Scientist: The target is a fibronectin type-III domain-containing protein from Geobacteraceae: MLLGTGFDVKPVVKSSNAAYYLGAPGNFRVSRSEVSGELMVTATREKFAASYYLEICEGDVTEEGWKPVDTYVRCFRIVVAGLVPGKRYTFRIRGIGSKGVGPWATSATIMCV

The starting binder is a nanobody, numbered sequentially along its chain: QVQLVETGGGLVQTGGSLRLSCKASGRTSGIIRMGWFRQAPGKERDFVAKIKWVLGTTTYADSVKGRFTISRDNASNMVYLLMNNLKPEDTAVYYCAAREPSPRSSDDLEAYIYWGQGTQVTVSS

In silico complex, binder last:
């Protein structure tokens, strides 16, 4: 029942934050840029990610083929340069939060041009 | 755990050259970046050069651009710093450092969690 103040009389802070959740970044996709040898990846931000860790795999995807690219503060419009035109690449990205890492999201495979 | 060991320091005259080496051992597969830092007497530890481990992209402090070259050999887990045209101002203890992915997105000194013991470089007049 709302009383007196017309506002919440309970703590305004979500004290439990037990709803902490670090999922795979949504809508993760890869596209070509206007520059040869570059690809661009984009994902939807995760609320509890402090950073995002990106990996790249050249050719057929294998567990041993994943190599680190970098960490990023934002997960939209990440440009990956220095790639080889004609090669195929796949990316995966995960959020990193205060309580650990989230699950991977994996892109489609795309040929760099 | 990652262990870093620097070698190659020493005494050299102004205008001389020196090549530092850093061997990484242990669980190195998670390293995203390695770099060199230096600390002159009475000063803070400063950035010198860094390299993205897989793609090889390099970045240099303005004070060393054109004179120093960072490189790596992933097969041997080695990082090198070739220092040419050395100046007395380059006198310092040089440290190799490495980082893994972490919540810290900036690439400042605090982002590097593995450090070598340092190697002294002294450039005489």
């Amino acid at each position: 029942m709302l009383l007196g103040t017309g506002f919440d009389v309970k703590p305004v802070v979500k004290s439990s934050n037990a709803a902490y959740y670090l999922g795979a970044p949504g809508n993760f996709r890869v596209s070509r840029s206007e520059v040869s040898g570059e690809l661009m990846v984009t994902a939807t931000r995760e609320k509890f990610a402090a950073s995002y860790y990106l990996e790249i795999c050249e050719g057929d995807v294998t567990e041993e083929g994943w190599k680190p690219v970098d960490t990023y503060v934002r997960c939209f419009r990440i440009v990956v340069a220095g790639l080889v035109p004609g090669k195929r690449y796949t990316f995966r990205i995960r959020g990193i939060g205060s309580k650990g890492v989230g699950p991977w999201a994996t892109s489609a495979t795309i040929m760099c041009v | 755990q990652v262990q870093l060991v620097e070698t190659g320091g020493g005494l050299v005259q102004t205008g001389g050259s020196l090549r530092l080496s850093c061997k990484a051992s242990g669980r190195t597969s998670g390293i995203i970046r390695m770099g060199w830092f230096r600390q002159a007497p009475g000063k803070e530890r400063d950035f010198v050069a860094k390299i993205k481990w897989v793609l090889g992209t390099t970045t240099y402090a303005d004070s060393v651009k054109g004179r120093f070259t960072i490189s790596r050999d992933n097969a041997s887990n080695m990082v090198y710093l070739l220092m040419n045209n050395l100046k007395p101002e380059d006198t310092a203890v040089y440290y190799c450092a490495a980082r893994e992915p972490s919540p810290r997105s900036s690439d400042d000194l605090e982002a590097y969690i593995y450090w070598g013991q340092g190697t002294q470089v002294t450039v005489s007049s």

All structures and binding outcomes here are computer predictions, not measurements.

In the first trial, what does p.Leu55Asp + p.Pro101Glu + p.Ser102Lys do to the binder?

Colleague: Predicted affinity is lower. Originally, Leu55 in CDR2 grazes target Val69, Val80 and Ala81. In CDR3, Pro101 rests against target Tyr53 and Thr71, and Ser102 makes a backbone hydrogen bond to target Ser51. The variant has no reliable pose, but charges may suit these largely nonpolar contacts poorly. The starting design remains the current lead.

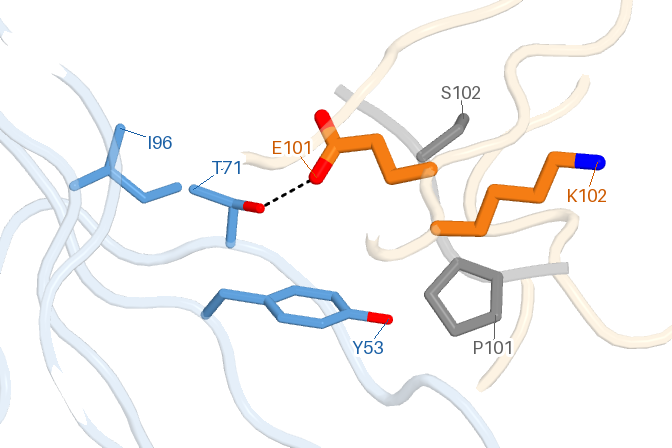
Binder p.Pro101Glu + p.Ser102Lys is shown near target Tyr53, Thr71 and Ile96, with old side chains gray, new ones orange and target residues blue. Here and below, any dashes link polar atoms that lie close in one sampled model; only those that persist from model to model count as bonds in the text.

Scientist: What about p.Ile32Arg + p.Val54Phe + p.Ser102Phe?

Colleague: That is expected to hurt. In the current lead, Ile32 of CDR1 lies against target Tyr53 and Pro68, and Val54 of CDR2 against target Lys67 and Pro68. All three replacements are bulkier, so crowding is plausible, though their contacts are uncertain.

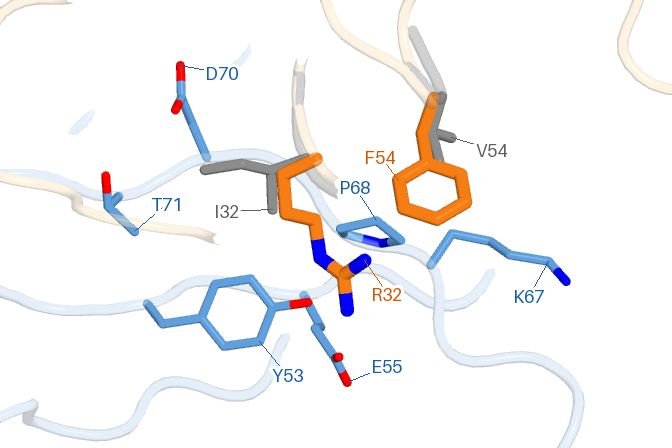
Binder p.Ile32Arg + p.Val54Phe is overlaid on the earlier pose near target Tyr53, Lys67 and Pro68.

Scientist: And p.Arg33Glu + p.Pro101Ala + p.Arg104Ser?

Colleague: It lowers predicted affinity. Binder Arg33 in CDR1 forms a salt bridge with target Asp70, while Arg104 in CDR3 only brushes target Thr71. Glutamate would probably repel that aspartate, but without a dependable pose or a lone mutation, the cause stays open.

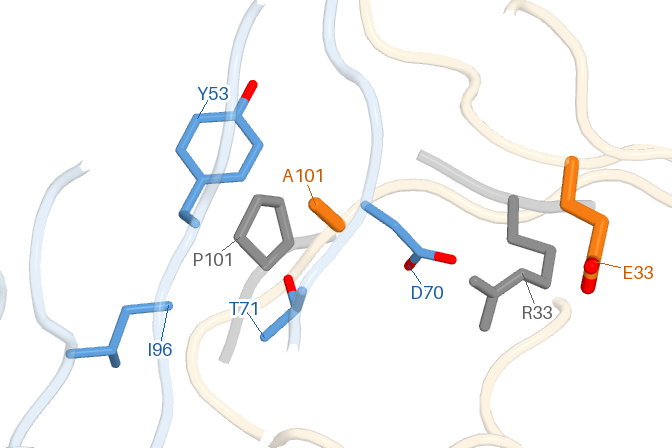
Binder p.Arg33Glu + p.Pro101Ala appears with target Tyr53, Asp70 and Thr71.

Scientist: How does p.Ile32Arg + p.Leu55Val fare?

Colleague: The pair is expected to hurt, and its placement is unclear. Arginine brings charge where isoleucine met the rings of target Tyr53 and Pro68, and valine may be too short to reach the hydrophobic patch around target Val69.

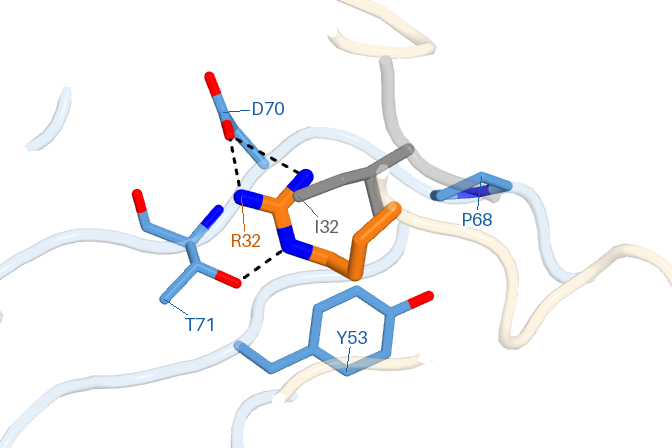
Binder p.Ile32Arg is drawn beside target Tyr53, Pro68 and Asp70.

Scientist: What if the pair is p.Ile31Thr + p.Leu55Val?

Colleague: Predicted affinity is again lower. Binder Ile31 in CDR1 only skims target Pro68, and binder Leu55 also makes light contact. Those marginal contacts don't explain the result, and the new ones cannot be assigned.

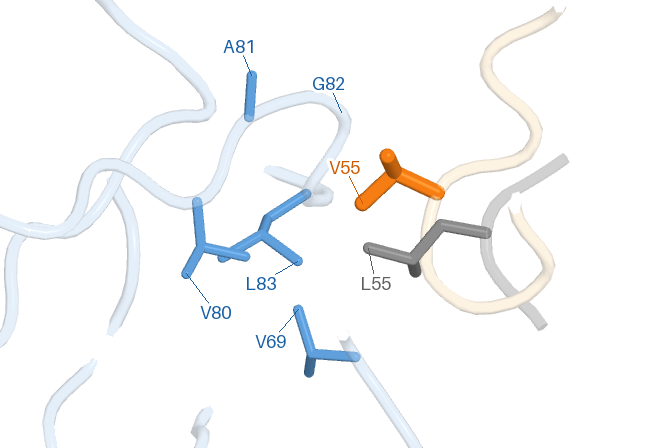
Binder p.Leu55Val is superimposed on the earlier pose near target Val69, Val80 and Ala81.

Scientist: What comes of p.Arg33Ser + p.Pro101Asn?

Colleague: These mutations are expected to hurt. Serine cannot keep the salt bridge to target Asp70, and asparagine lacks the rigid ring that sat against target Tyr53 and Thr71. Either loss could matter, as no trustworthy pose emerges.

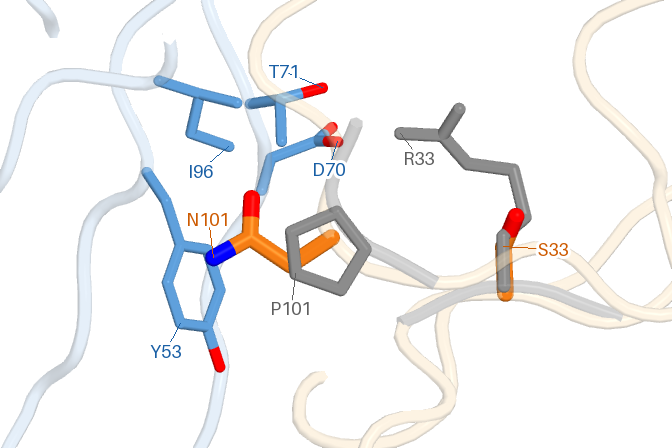
Binder p.Arg33Ser + p.Pro101Asn is overlaid on the earlier pose beside target Tyr53, Asp70 and Thr71.

Scientist: And p.Lys52Gly + p.Ser102Asn + p.Pro103Gly?

Colleague: Lower affinity is predicted. Binder Lys52 in CDR2 supplies another salt bridge to target Asp70, and Pro103 in CDR3 leans on target Ile96. The variant's contacts are unresolved, but the glycines remove both side chains and may loosen the loops.

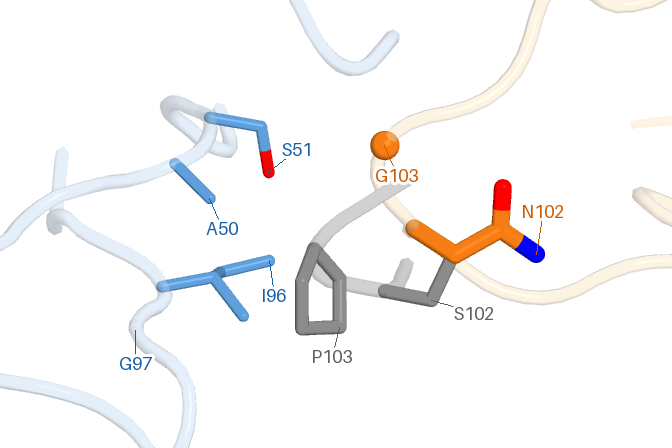
Binder p.Ser102Asn + p.Pro103Gly is placed on the earlier pose near target Ser51 and Ile96.

Scientist: What does p.Ile31Pro + p.Ser105Asn do?

Colleague: It is expected to hurt, with no clear binding geometry. Proline could distort CDR1 near target Pro68, while asparagine may fit poorly where the small Ser105 of CDR3 meets target Val73.

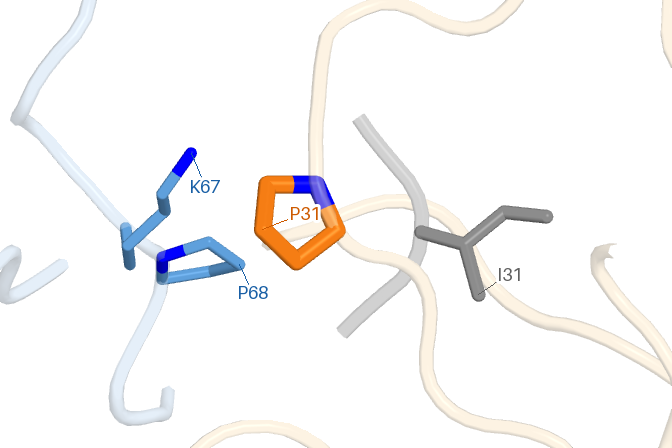
Binder p.Ile31Pro is superimposed on the earlier pose beside target Lys67 and Pro68.

Scientist: How about p.Lys52Arg + p.Arg99Met + p.Ser105Pro?

Colleague: Predicted affinity is higher than for the starting design, and all three mutations enter the current lead. Binder Arg52 keeps the salt bridge to target Asp70 and now also presses against it. Where serine met target Val73, binder Pro105 nestles against target Ser51, Thr71, Tyr72 and Val73. In CDR3, Arg99 grazed target Thr71, whereas Met99 makes no lasting contact. Arginine's broad charged group and proline's ring plausibly improve the fit, but no mutation can be credited alone.

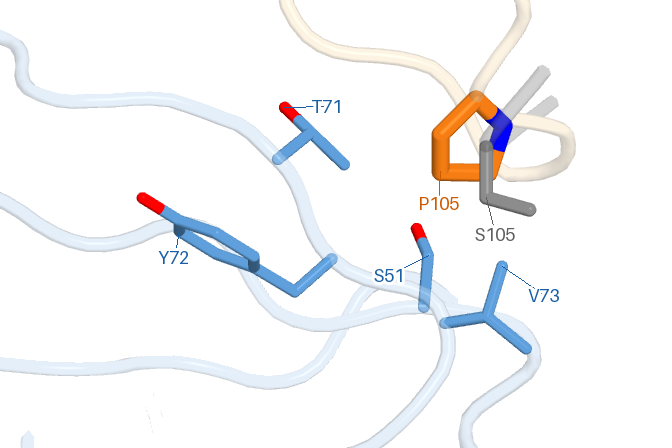
Binder p.Ser105Pro appears with target Ser51, Thr71, Tyr72 and Val73.

Scientist: From there, what about p.Ile31Arg + p.Leu55Ile + p.Pro101Val?

Colleague: Predicted affinity is far lower. Binder Ile31 and Leu55 touch the target only lightly, while binder Pro101 sits against target Tyr53. Losing that ring might unsettle CDR3, though the variant cannot be placed reliably.

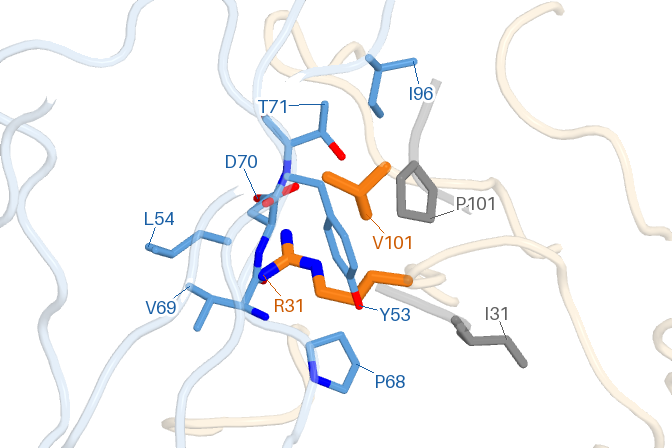
Binder p.Ile31Arg + p.Pro101Val is overlaid on the earlier pose near target Tyr53 and Pro68.

Scientist: And p.Ile31Thr + p.Ile32Leu + p.Arg33Leu?

Colleague: This set is expected to hurt greatly. In the current lead, Ile32 contacts target Tyr53 and Asp70, and Arg33 pairs with that same aspartate. The new pose is uncertain, but leucine at binder position 33 cannot form a salt bridge, a likely contributor.

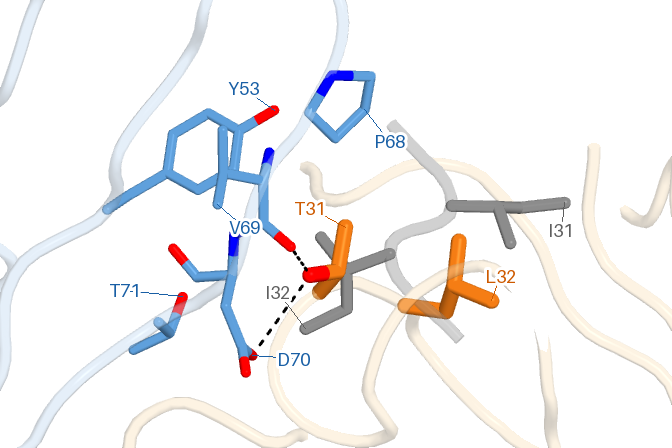
Binder p.Ile31Thr + p.Ile32Leu is drawn with target Tyr53, Pro68 and Asp70.

Scientist: What happens with p.Ser29Leu + p.Pro103Phe?

Colleague: Much lower affinity is predicted. Binder Ser29 in CDR1 hardly reaches target Pro68, while binder Pro103 rests on target Ile96. Phenylalanine is hydrophobic too, so proline's compact shape may be what matters, although there is no firm pose to confirm it.

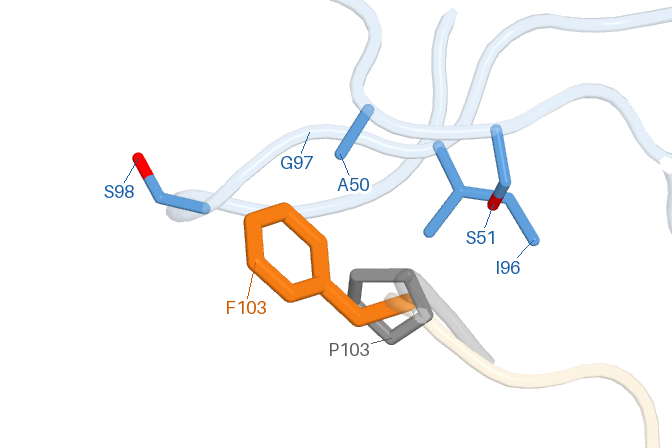
Binder p.Pro103Phe is shown near target Ala50, Ser51 and Ile96.

Scientist: And p.Ile32Leu + p.Arg52Phe?

Colleague: That is expected to hurt severely. Phenylalanine cannot replace binder Arg52's salt bridge to target Asp70, and leucine changes the branching beside target Tyr53. The new contacts are unknown, but every trial that removed a positive partner of that aspartate has lowered predicted affinity.

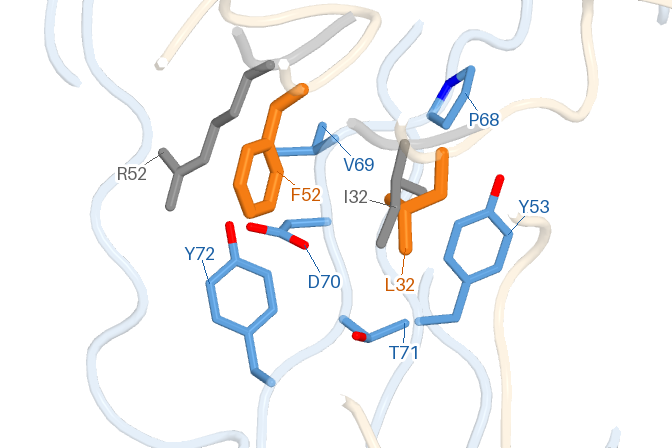
Binder p.Ile32Leu + p.Arg52Phe appears beside target Tyr53 and Asp70.

Scientist: What does p.Arg33Lys + p.Val54Tyr do?

Colleague: It is expected to help greatly, and both mutations join the current lead. Binder Lys33 preserves the salt bridge to target Asp70. Binder Tyr54 keeps valine's contacts with target Lys67 and Pro68 and also reaches target Ile56, while binder Ile32 regains contact with target Pro68. The larger ring plausibly covers more nonpolar surface, though lysine may contribute too.

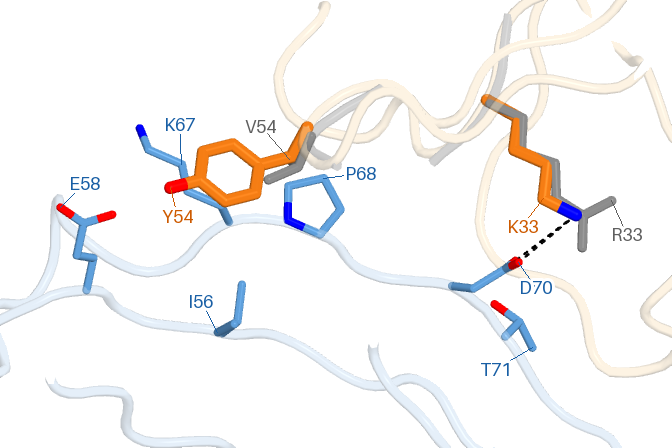
Binder p.Arg33Lys + p.Val54Tyr is drawn with target Ile56, Lys67, Pro68 and Asp70.

Scientist: How does p.Tyr54Val + p.Arg104Phe compare?

Colleague: Its predicted affinity is far lower. Binder Val54 still meets target Lys67 and Pro68 but misses Ile56. Binder Arg104 had no stable contact, and Phe104 merely brushes target Ala50 and Ser51. Binder Pro103 gains a backbone hydrogen bond to target Ser51, apparently without compensating. This suggests that tyrosine's reach matters, though the phenylalanine could carry its own cost.

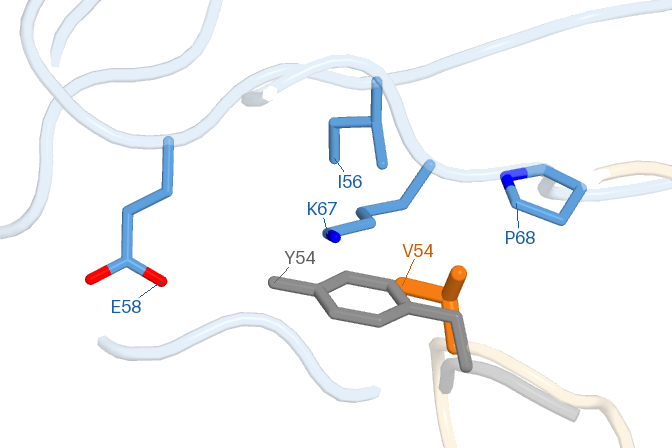
Binder p.Tyr54Val is shown beside target Ile56, Lys67 and Pro68.

Scientist: And p.Lys33Arg + p.Leu55Tyr?

Colleague: Together they are expected to hurt a great deal. The salt bridge to target Asp70 survives. Binder Leu55 lay against target Val69, and Tyr55 spreads across target Ile56, Val69 and Leu83. However, binder Tyr54 loses target Ile56, and binder Ile32 trades target Pro68 for Asp70. The tyrosines may compete for space, or arginine may shift CDR1. The current lead stands.

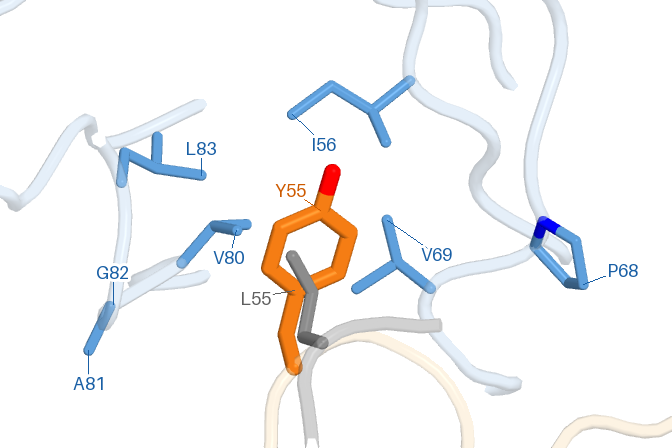
Binder p.Leu55Tyr appears with target Ile56, Val69 and Leu83.

Scientist: Which design is best overall?

Colleague: The one carrying p.Arg33Lys + p.Lys52Arg + p.Val54Tyr + p.Arg99Met + p.Ser105Pro, with a confidently modelled interface and far higher predicted affinity than the start: QVQLVETGGGLVQTGGSLRLSCKASGRTSGIIKMGWFRQAPGKERDFVAKIRWYLGTTTYADSVKGRFTISRDNASNMVYLLMNNLKPEDTAVYYCAAMEPSPRPSDDLEAYIYWGQGTQVTVSS

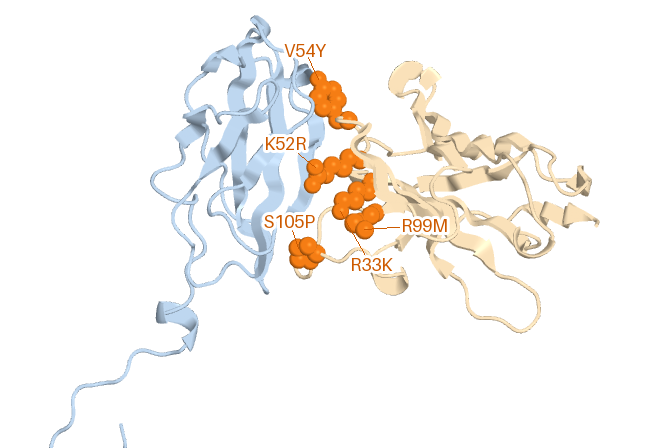
The final complex shows the target in pale blue and the binder in pale orange, with side chains changed from the start as orange spheres.

Scientist: So what does this target want from a binder?

Colleague: The predictions favor positive side chains at binder positions 33 and 52, lysine and arginine in the best design, both paired with target Asp70. Around them, they favor hydrophobic or aromatic binder residues: Ile32 against target Tyr53 and Pro68, Tyr54 across target Ile56, Lys67 and Pro68, and Leu55 on target Val69.

In CDR3 they favor compact residues: Pro101 on target Tyr53, Pro103 on target Ile96, and Pro105 against target Ser51 and Thr71 through Val73, with Ser102 making a backbone hydrogen bond to target Ser51.

Because mutations always came in groups, each preference is an inference. Still, the predictions argue against removing either positive charge, putting charges into the nonpolar contacts, replacing the CDR3 prolines, or enlarging binder position 55 beside Tyr54.